Engineer: The target is a DUF971 domain-containing protein from Chloroflexota: MGHKPTGIKANRSARTLTITWDDGHISEYSFAGLRAICPCVECKGGHENMGTPADPRLVREAHNPDLNLQQIQQVGGYAIQFMWSDGHWAGIYTWEYLRQACPCEVCATDD

The starting binder is a nanobody: QVQLQESGGGLVQAGGSLRLSCTTSGFTSNYTIISWFRQAPGEEREFVGAINWRGNYTDYADSVKGRFTISRDNAKNTFYLQMNSLKTEDTAVYYCAAVELYIGGRPDESNWDYWGQGTQVTVSS

Co-folded model of the target and the binder:
């Protein structure tokens, strides 16, 4: 079974989202990175691309200094939705998707 | 701009009760957590309890469970700490604190974005 968050915090000043997981791991995502990996059909570029994993390098490398987070919404027990300042909101980020996309050095290794 | 202001501190006899208020402004998220901390002289700041924005989840430190209750007033954006059965050990400066856009259980102290100035509570024997 995949890991589940024990805490999720968005920091609008730093423009980061931090997830603490049930195994004690801590993931930090820039808002630009989260927006860049949005899993909705529009952002994936079509239905044939749905379900593809995020590239954690996009999370590390994304640059979007004007983007901020307006709201968050938990979706059931399995996902989170973000309402971005650019008006985009359609992406449903499952915990599995976010964990796979963690940009930290340990998670970035190919294993 | 987010602001927090505590009020209601004072001197109270052991066994007595006191209600603190935390008036909030500038918060726009339903995922805001409001908390109370306290700090006695020479001690580290200690978590007392927290409440979510909707008021339907509360969490308390073991040292205050059953004696302290956190509640809110939706119409005025005010959060309360009702302190009953006070002990001299409860003497401290009490701070309210907040984090916006939070999902989960108790945030640790490093996760709190906003802090009030504090209000003194003194419990005499």
């Amino acid at each position: 079974m995949g890991h589940k968050p024990t805490g999720i915090k968005a920091n609008r000043s730093a423009r980061t989202l931090t997830i603490t997981w049930d195994d004690g791991h801590i993931s930090e995502y820039s808002f630009a990175g989260l927006r860049a990996i949005c899993p909705c059909v529009e952002c994936k570029g079509g239905h044939e691309n749905m379900g593809t994993p995020a590239d954690p390098r996009l999370v590390r490398e994304a640059h979007n200094p004007d983007l901020n987070l307006q709201q968050i919404q938990q979706v059931g027990g399995y996902a989170i939705q973000f309402m971005w300042s650019d008006g985009h909101w359609a992406g449903i980020y499952t915990w599995e998707y976010l964990r796979q996309a963690c940009p930290c050095e340990v998670c970035a290794t190919d294993d | 701009q987010v602001q927090l202001q505590e009020s209601g501190g004072g001197l109270v006899q052991a066994g007595g009760s006191l209600r603190l208020s935390c008036t909030t402004s500038g918060f726009t998220s339903n995922y805001t957590i409001i908390s109370w901390f306290r700090q006695a002289p020479g001690e580290e700041r200690e978590f007392v309890g927290a409440i979510n924005w909707r008021g339907n989840y509360t969490d308390y430190a073991d040292s205050v469970k059953g004696r302290f209750t956190i509640s809110r007033d939706n119409a005025k954006n005010t959060f309360y700490l009702q302190m009953n059965s006070l002990k001299t050990e409860d003497t401290a400066v009490y701070y309210c604190a907040a984090v916006e856009l939070y999902i989960g259980g108790r945030p640790d102290e490093s996760n709190w974005d906003y802090w009030g100035q504090g209000t003194q509570v003194t419990v005499s024997s």

Where do they meet?

Analyst: Every structure and effect here is predicted, with no measurements behind it. Numbering runs sequentially along each chain, not by an antibody scheme. The binder's CDR3 lies along a target strand, with L101, I103 and G105 hydrogen-bonding backbone to backbone with target A10, I8 and T6. Binder E100 and D113 form salt bridges with target R12 and K9, while CDR1 touches the target's Q71 to Q74 stretch.

Engineer: Is it correct to say that V99E/L101W/I103H/D113W outperforms the starting design?

Analyst: No, it is predicted to underperform badly, so the start remains the incumbent, our best design so far. The mutations replace aliphatic side chains resting on target K9, A10 and I72 and remove the D113 salt bridge. No reliable binding mode emerges, and no single mutation can be blamed.

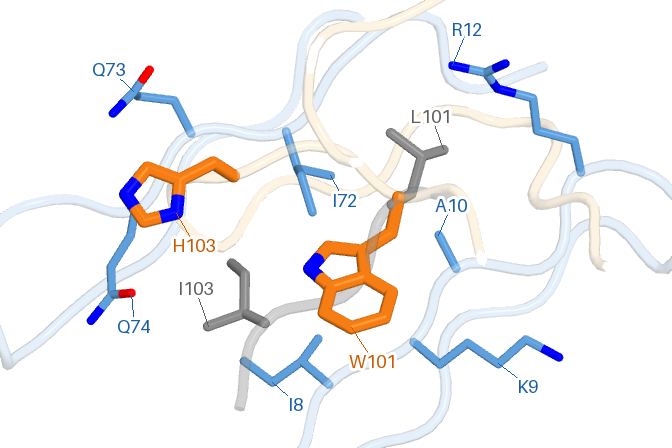
L101W and I103H overlaid on the earlier pose near target I8, A10 and I72, with old side chains gray, new ones orange and target residues blue. Here and below, any dashes link polar atoms that lie close in one sampled model; the text follows the consensus of the predictions, so the two can differ.

Engineer: With Y102L, does the binder become less sticky?

Analyst: Yes, far less sticky in the prediction. The tyrosine lies across target G7, I8 and K9, whereas the leucine design cannot be placed with confidence. A broad, flat ring probably covers the exposed backbone around a glycine better than a branched side chain does.

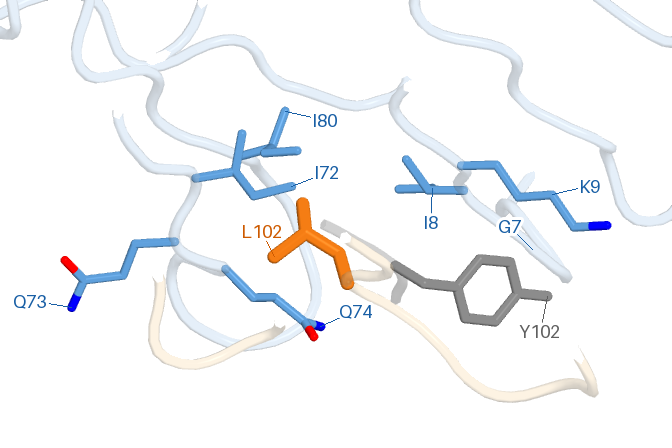
Y102L beside target G7, I8 and K9.

Engineer: Assuming Y31L were built, would it beat the incumbent?

Analyst: Probably not; they come out about even, and the incumbent stays. Leucine gives up the tyrosine's packing on target I72 and Q73 and its hydrogen bonds to Q73 and the Q74 backbone. Binder T28 and N111 also lose hydrogen bonds. These contacts appear dispensable.

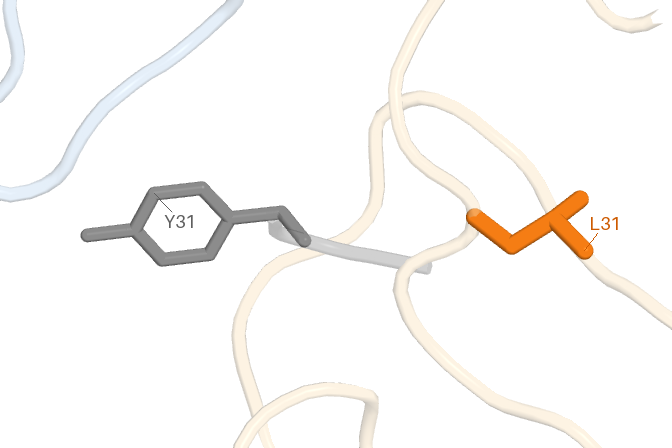
Y31L with the old binder overlaid on the new pose and no target residue near enough to draw.

Engineer: Characterise the effect of G104Y on binding.

Analyst: Very unfavourable: modelled binding suffers greatly. The glycine only grazes target T6 and G7, yet tyrosine leaves the complex uncertain. The loop may need glycine's flexibility or small size here.

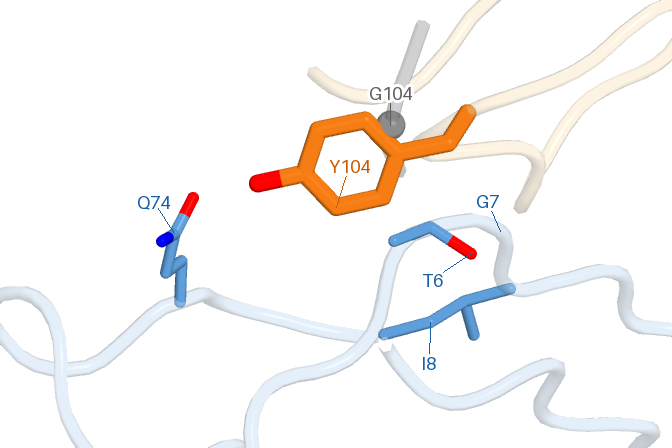
G104Y near target T6, G7 and Q74.

Engineer: Does I103V weaken or strengthen the grip?

Analyst: It sharply weakens the predicted grip. Isoleucine reaches from the paired backbone to target I72, Q74 and I80. Valine, one carbon shorter, may underfill that space, though there is no dependable pose to confirm it.

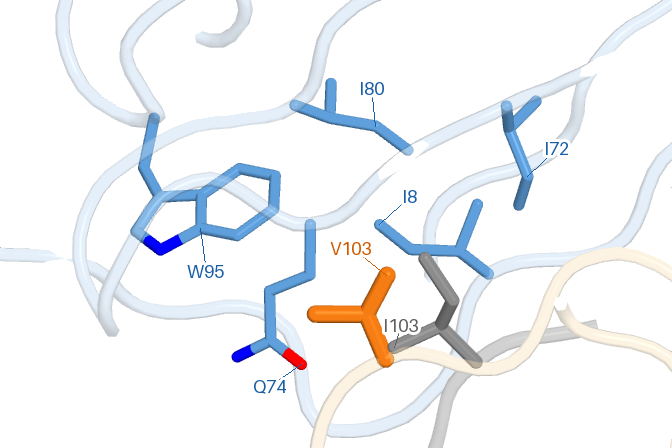
I103V among target I8, I72, Q74 and I80.

Engineer: I'm deciding whether to order Y102D/I103T. Does it bind better or worse than the incumbent?

Analyst: Much worse, by prediction, with no convincing placement. Smaller, polar side chains replace those covering target G7 to K9 and the I72 patch. The result fits the losses from changing either position alone.

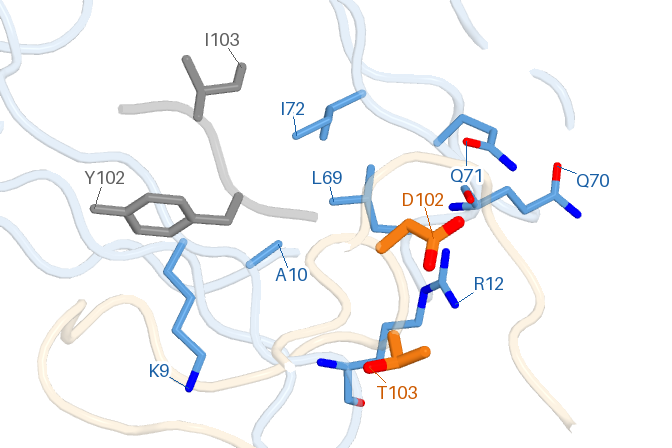
Y102D/I103T overlaid on the earlier pose near target K9, A10, R12 and I72.

Engineer: Is it correct that V99I/N111P outperforms the incumbent?

Analyst: No, it is predicted to underperform. Both original residues lean on target K9, and binder N111 also hydrogen-bonds to it through the backbone. Proline could disturb that arrangement, but the new contacts are unresolved and its effect is not isolated.

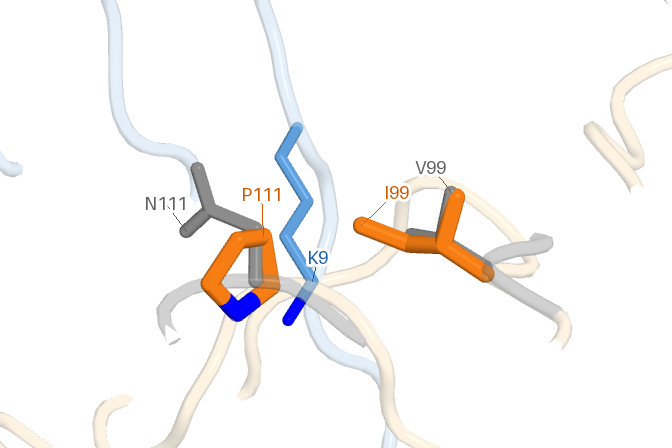
V99I/N111P overlaid on the earlier pose beside target K9.

Engineer: Does T28Q/Y31H/G104T/G105S make the binder less sticky?

Analyst: Yes, computed binding falls steeply, and the pose becomes unclear. Besides altering CDR1, the design replaces the glycines beside target T6. Given Y31L and G104Y, I suspect the glycine changes, although this design cannot separate the causes.

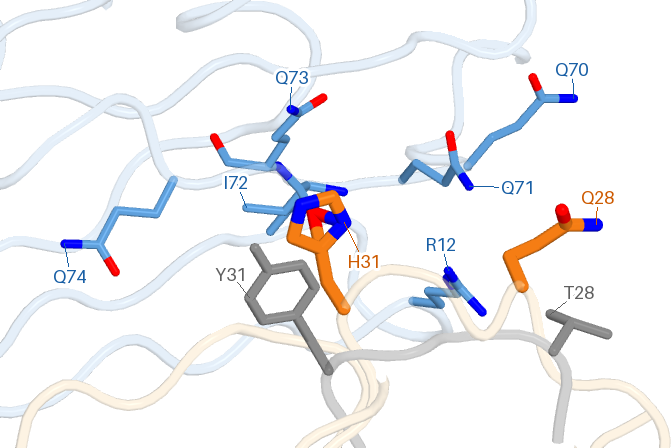
T28Q and Y31H near target Q71, I72, Q73 and Q74.

Engineer: If D113M were built, would it beat the incumbent?

Analyst: Probably not; it is expected to fall far short. Neutral methionine cannot keep the aspartate's salt bridge to target K9, and no trustworthy complex emerges. Pairing that lysine's charge seems important.

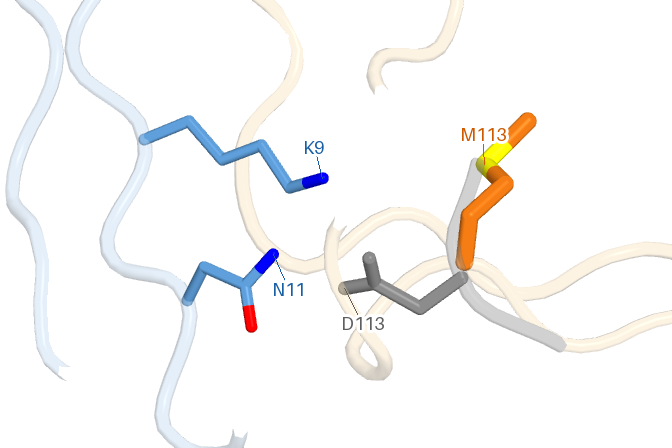
D113M overlaid on the earlier pose near target K9 and N11.

Engineer: How would you characterise V99W?

Analyst: Unfavourable: predicted binding suffers. Valine sits against target K9, and the much larger tryptophan may crowd it, though where the ring settles is uncertain.

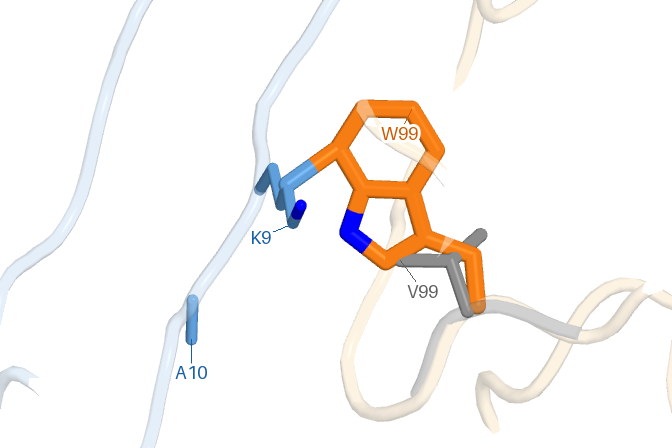
V99W beside target K9 and A10.

Engineer: Can you advise whether L101I weakens or strengthens the grip?

Analyst: It strengthens the modelled grip, and this becomes the incumbent. Isoleucine keeps the backbone bond to target A10 and the packing on A10 and R12, but leaves Q71 and I72. CDR1 also loses hydrogen bonds to target Q71 and Q73. The contacts don't explain the gain; isoleucine's preference for an extended backbone may contribute.

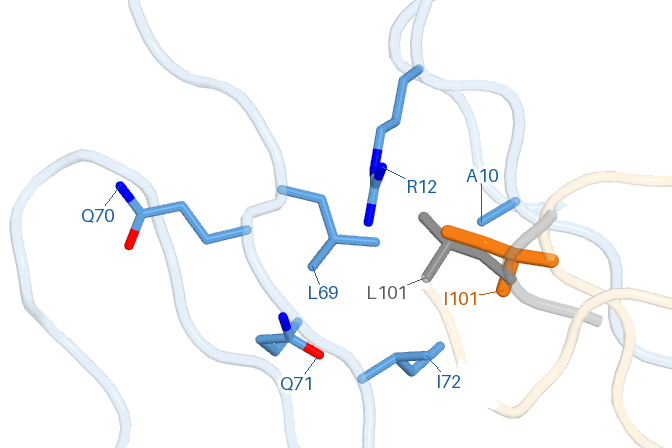
L101I near target A10, R12, Q71 and I72.

Engineer: Before I order E100D/S110R/N111L/W112L on that background, does it bind better or worse?

Analyst: Better; predicted binding improves, and all these mutations carry forward. Binder D100 keeps the salt bridge to target R12 and adds packing and a hydrogen bond to its backbone. Binder L111 spreads over target G7, K9, T18 and T20, whose nonpolar portions plausibly suit leucine. Binder R110 newly reaches target I26, while position 112 still has no lasting contact. Elsewhere, binder D113 gains packing on target K9, and binder Y31 lets go. No mutation can take sole credit.

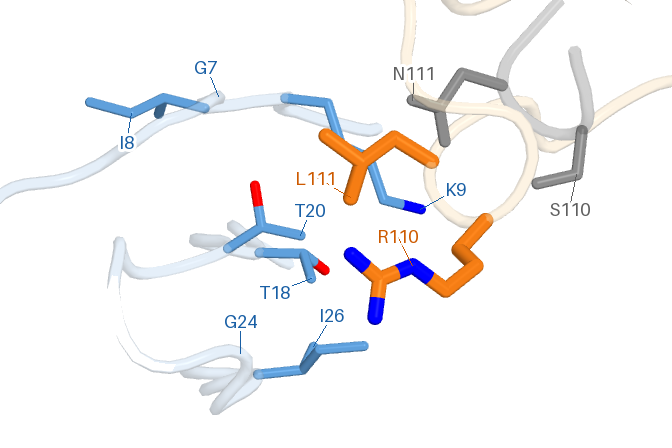
S110R and N111L near target G7, K9, T18, T20 and I26.

Engineer: Is it fair to say I101V/Y102I/I103F/R110N outperforms this incumbent?

Analyst: No, it underperforms heavily in the prediction and has no settled pose. It reshapes the side chains touching target A10, G7, I72 and I26 together. Positions 102 and 103 are already sensitive to single mutations, making them reasonable suspects.

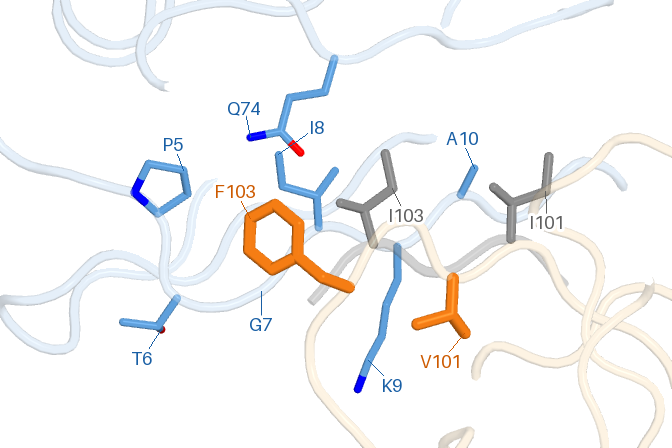
I101V and I103F near target G7, I8, K9 and A10.

Engineer: With S29D/Y31K, does the binder become less sticky?

Analyst: No, it is predicted to become stickier, and it takes over as incumbent. At binder position 29, a hydrogen bond to target R12 becomes a salt bridge. Position 31 makes no persistent contact before or after. The added charge pairing is the likelier cause, though it isn't tested alone.

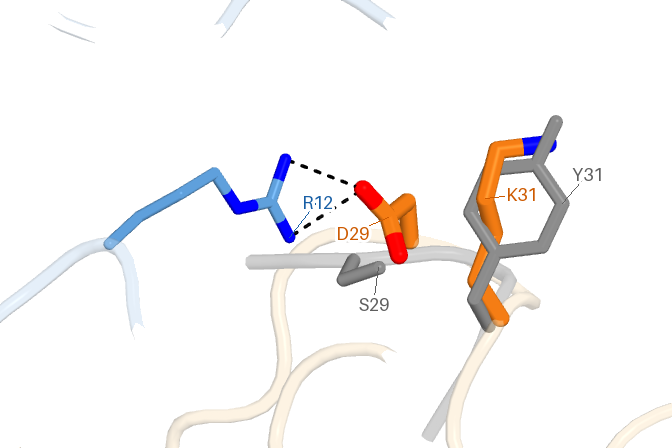
S29D/Y31K with target R12.

Engineer: Assuming I101L/Y102L were built, would it beat that design?

Analyst: Probably not; its computed binding is far poorer. Binder L101 holds target A10 but loses R12, and binder L102 leaves target G7, merely brushing I8 and K9. Extra packing by binder I103 and D113 does not compensate. Both changes go in directions disfavoured by the earlier single mutations.

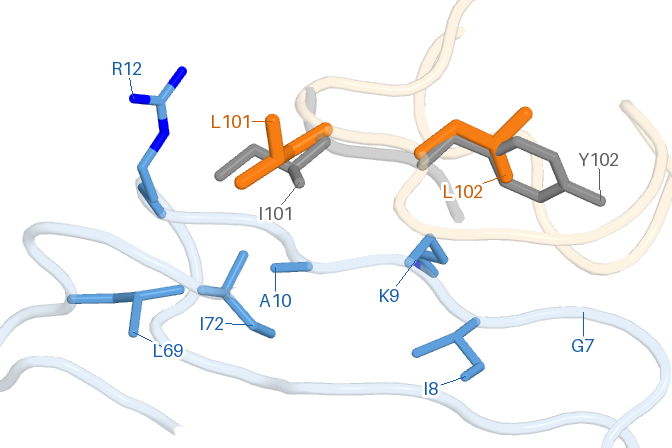
I101L/Y102L beside target G7, I8, K9, A10 and R12.

Engineer: Characterise the effect of I101L/L111D.

Analyst: Strongly unfavourable: modelled binding suffers, even though binder L101 adds contacts with target L69 and I72. Binder D111 only skims target K9 and T20, abandoning the patch leucine covered, and contacts with target I26 and N11 are lost elsewhere. Despite the nearby lysine, position 111 seems better served by nonpolar bulk than by an acid.

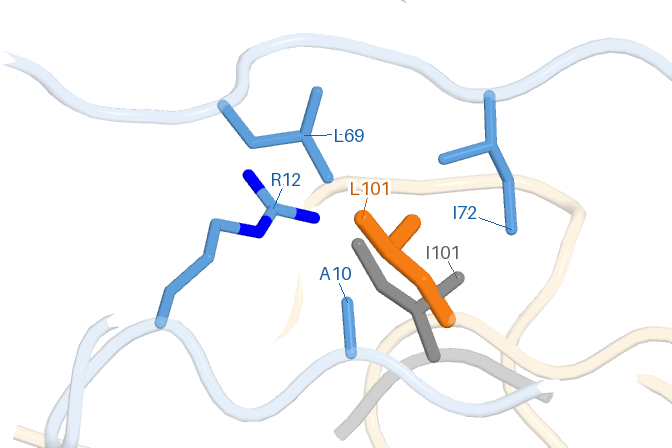
I101L near target A10, R12, L69 and I72.

Engineer: Does D100E/I103M/D113Y/Y114N weaken or strengthen the grip?

Analyst: It greatly weakens the expected grip, leaving no credible docking. In the incumbent, binder D100, D113 and Y114 form a polar network with target K9, N11 and R12. This design alters that network, removes the acid facing K9 and replaces the sensitive binder I103, so several causes are possible.

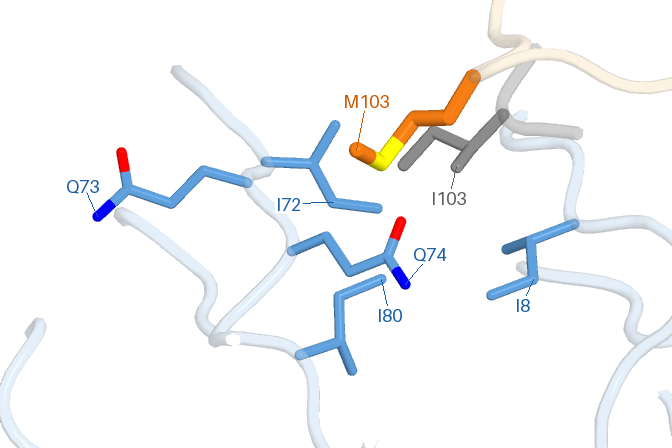
I103M overlaid on the earlier pose near target I8, I72, Q74 and I80.

Engineer: I'm considering ordering T28L/I101G/G104I/D113E. Does it bind better or worse?

Analyst: Far worse; predicted binding drops and the binder shifts. Its G101 retains the backbone bond to target A10 but has no side chain to pack, and binder positions 28 and 100 lose their bonds to target R12. Binder E113 still pairs with target K9, and binder I104 gains contacts with target I8 and Q74, apparently too little to offset the losses.

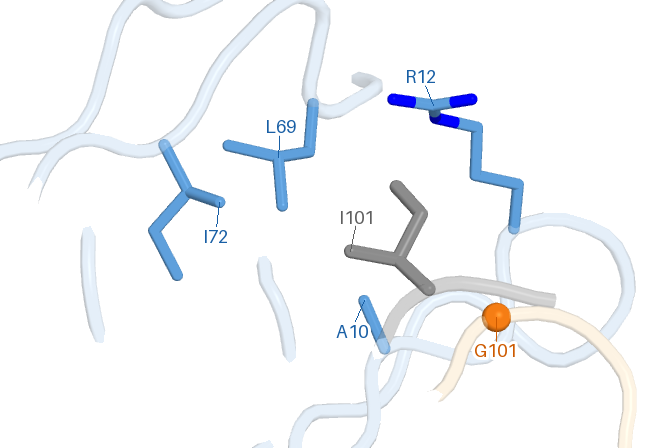
I101G near target A10, R12, L69 and I72.

Engineer: Is it correct to say that I101T/Y102F/G105K/Y114L outperforms the incumbent?

Analyst: No, it is predicted to trail by a wide margin. Binder T101 keeps target A10 and hydrogen-bonds to R12, and binder F102 still covers target G7. However, binder K105 finds no stable partner, L114 loses the tyrosine's hydrogen bond to target N11, and binder D100 slips from target N11 and the R12 backbone. Erosion of that polar network may contribute.

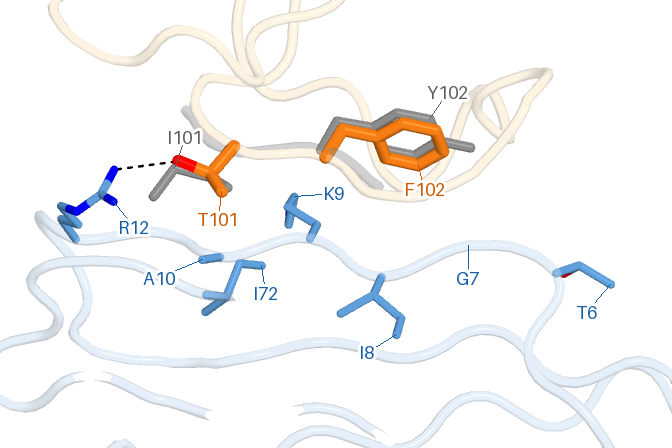
I101T and Y102F beside target G7, A10, R12 and I72.

Engineer: Which design is best overall?

Analyst: The one carrying S29D/Y31K/E100D/L101I/S110R/N111L/W112L. Its predicted binding is far better than the start's, with moderate confidence in the interface. Its sequence is: QVQLQESGGGLVQAGGSLRLSCTTSGFTDNKTIISWFRQAPGEEREFVGAINWRGNYTDYADSVKGRFTISRDNAKNTFYLQMNSLKTEDTAVYYCAAVDIYIGGRPDERLLDYWGQGTQVTVSS

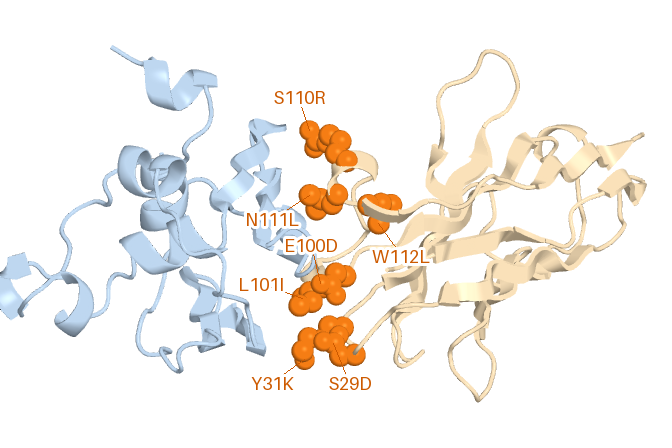
The whole final complex, with the target pale blue, the binder pale orange and side chains that differ from the start as orange spheres.

Engineer: What does this target want from a binder?

Analyst: The predictions favour a CDR3 whose backbone pairs with target I8 and A10, carrying isoleucine at 101, tyrosine at 102 and isoleucine at 103. Single mutations support each choice, and shape seems to matter as much as hydrophobicity.

Around that core, they favour acids facing the target's basic residues: binder D113 for target K9, and binder D29 and D100 for target R12. Binder T28 and Y114 add hydrogen bonds to target R12 and N11. Leucine at 111 and arginine at 110 extend the packing toward target T18, T20 and I26. The evidence for these surrounding positions, except 113, comes from combined mutations.

They disfavour bulk at binder 99 or 104, shortening 103, losing the ring at 102 and neutralising 113. Position 31 appears tolerant. Extra contacts elsewhere are no assurance of better predicted binding when the core packing or the charge pairs are sacrificed.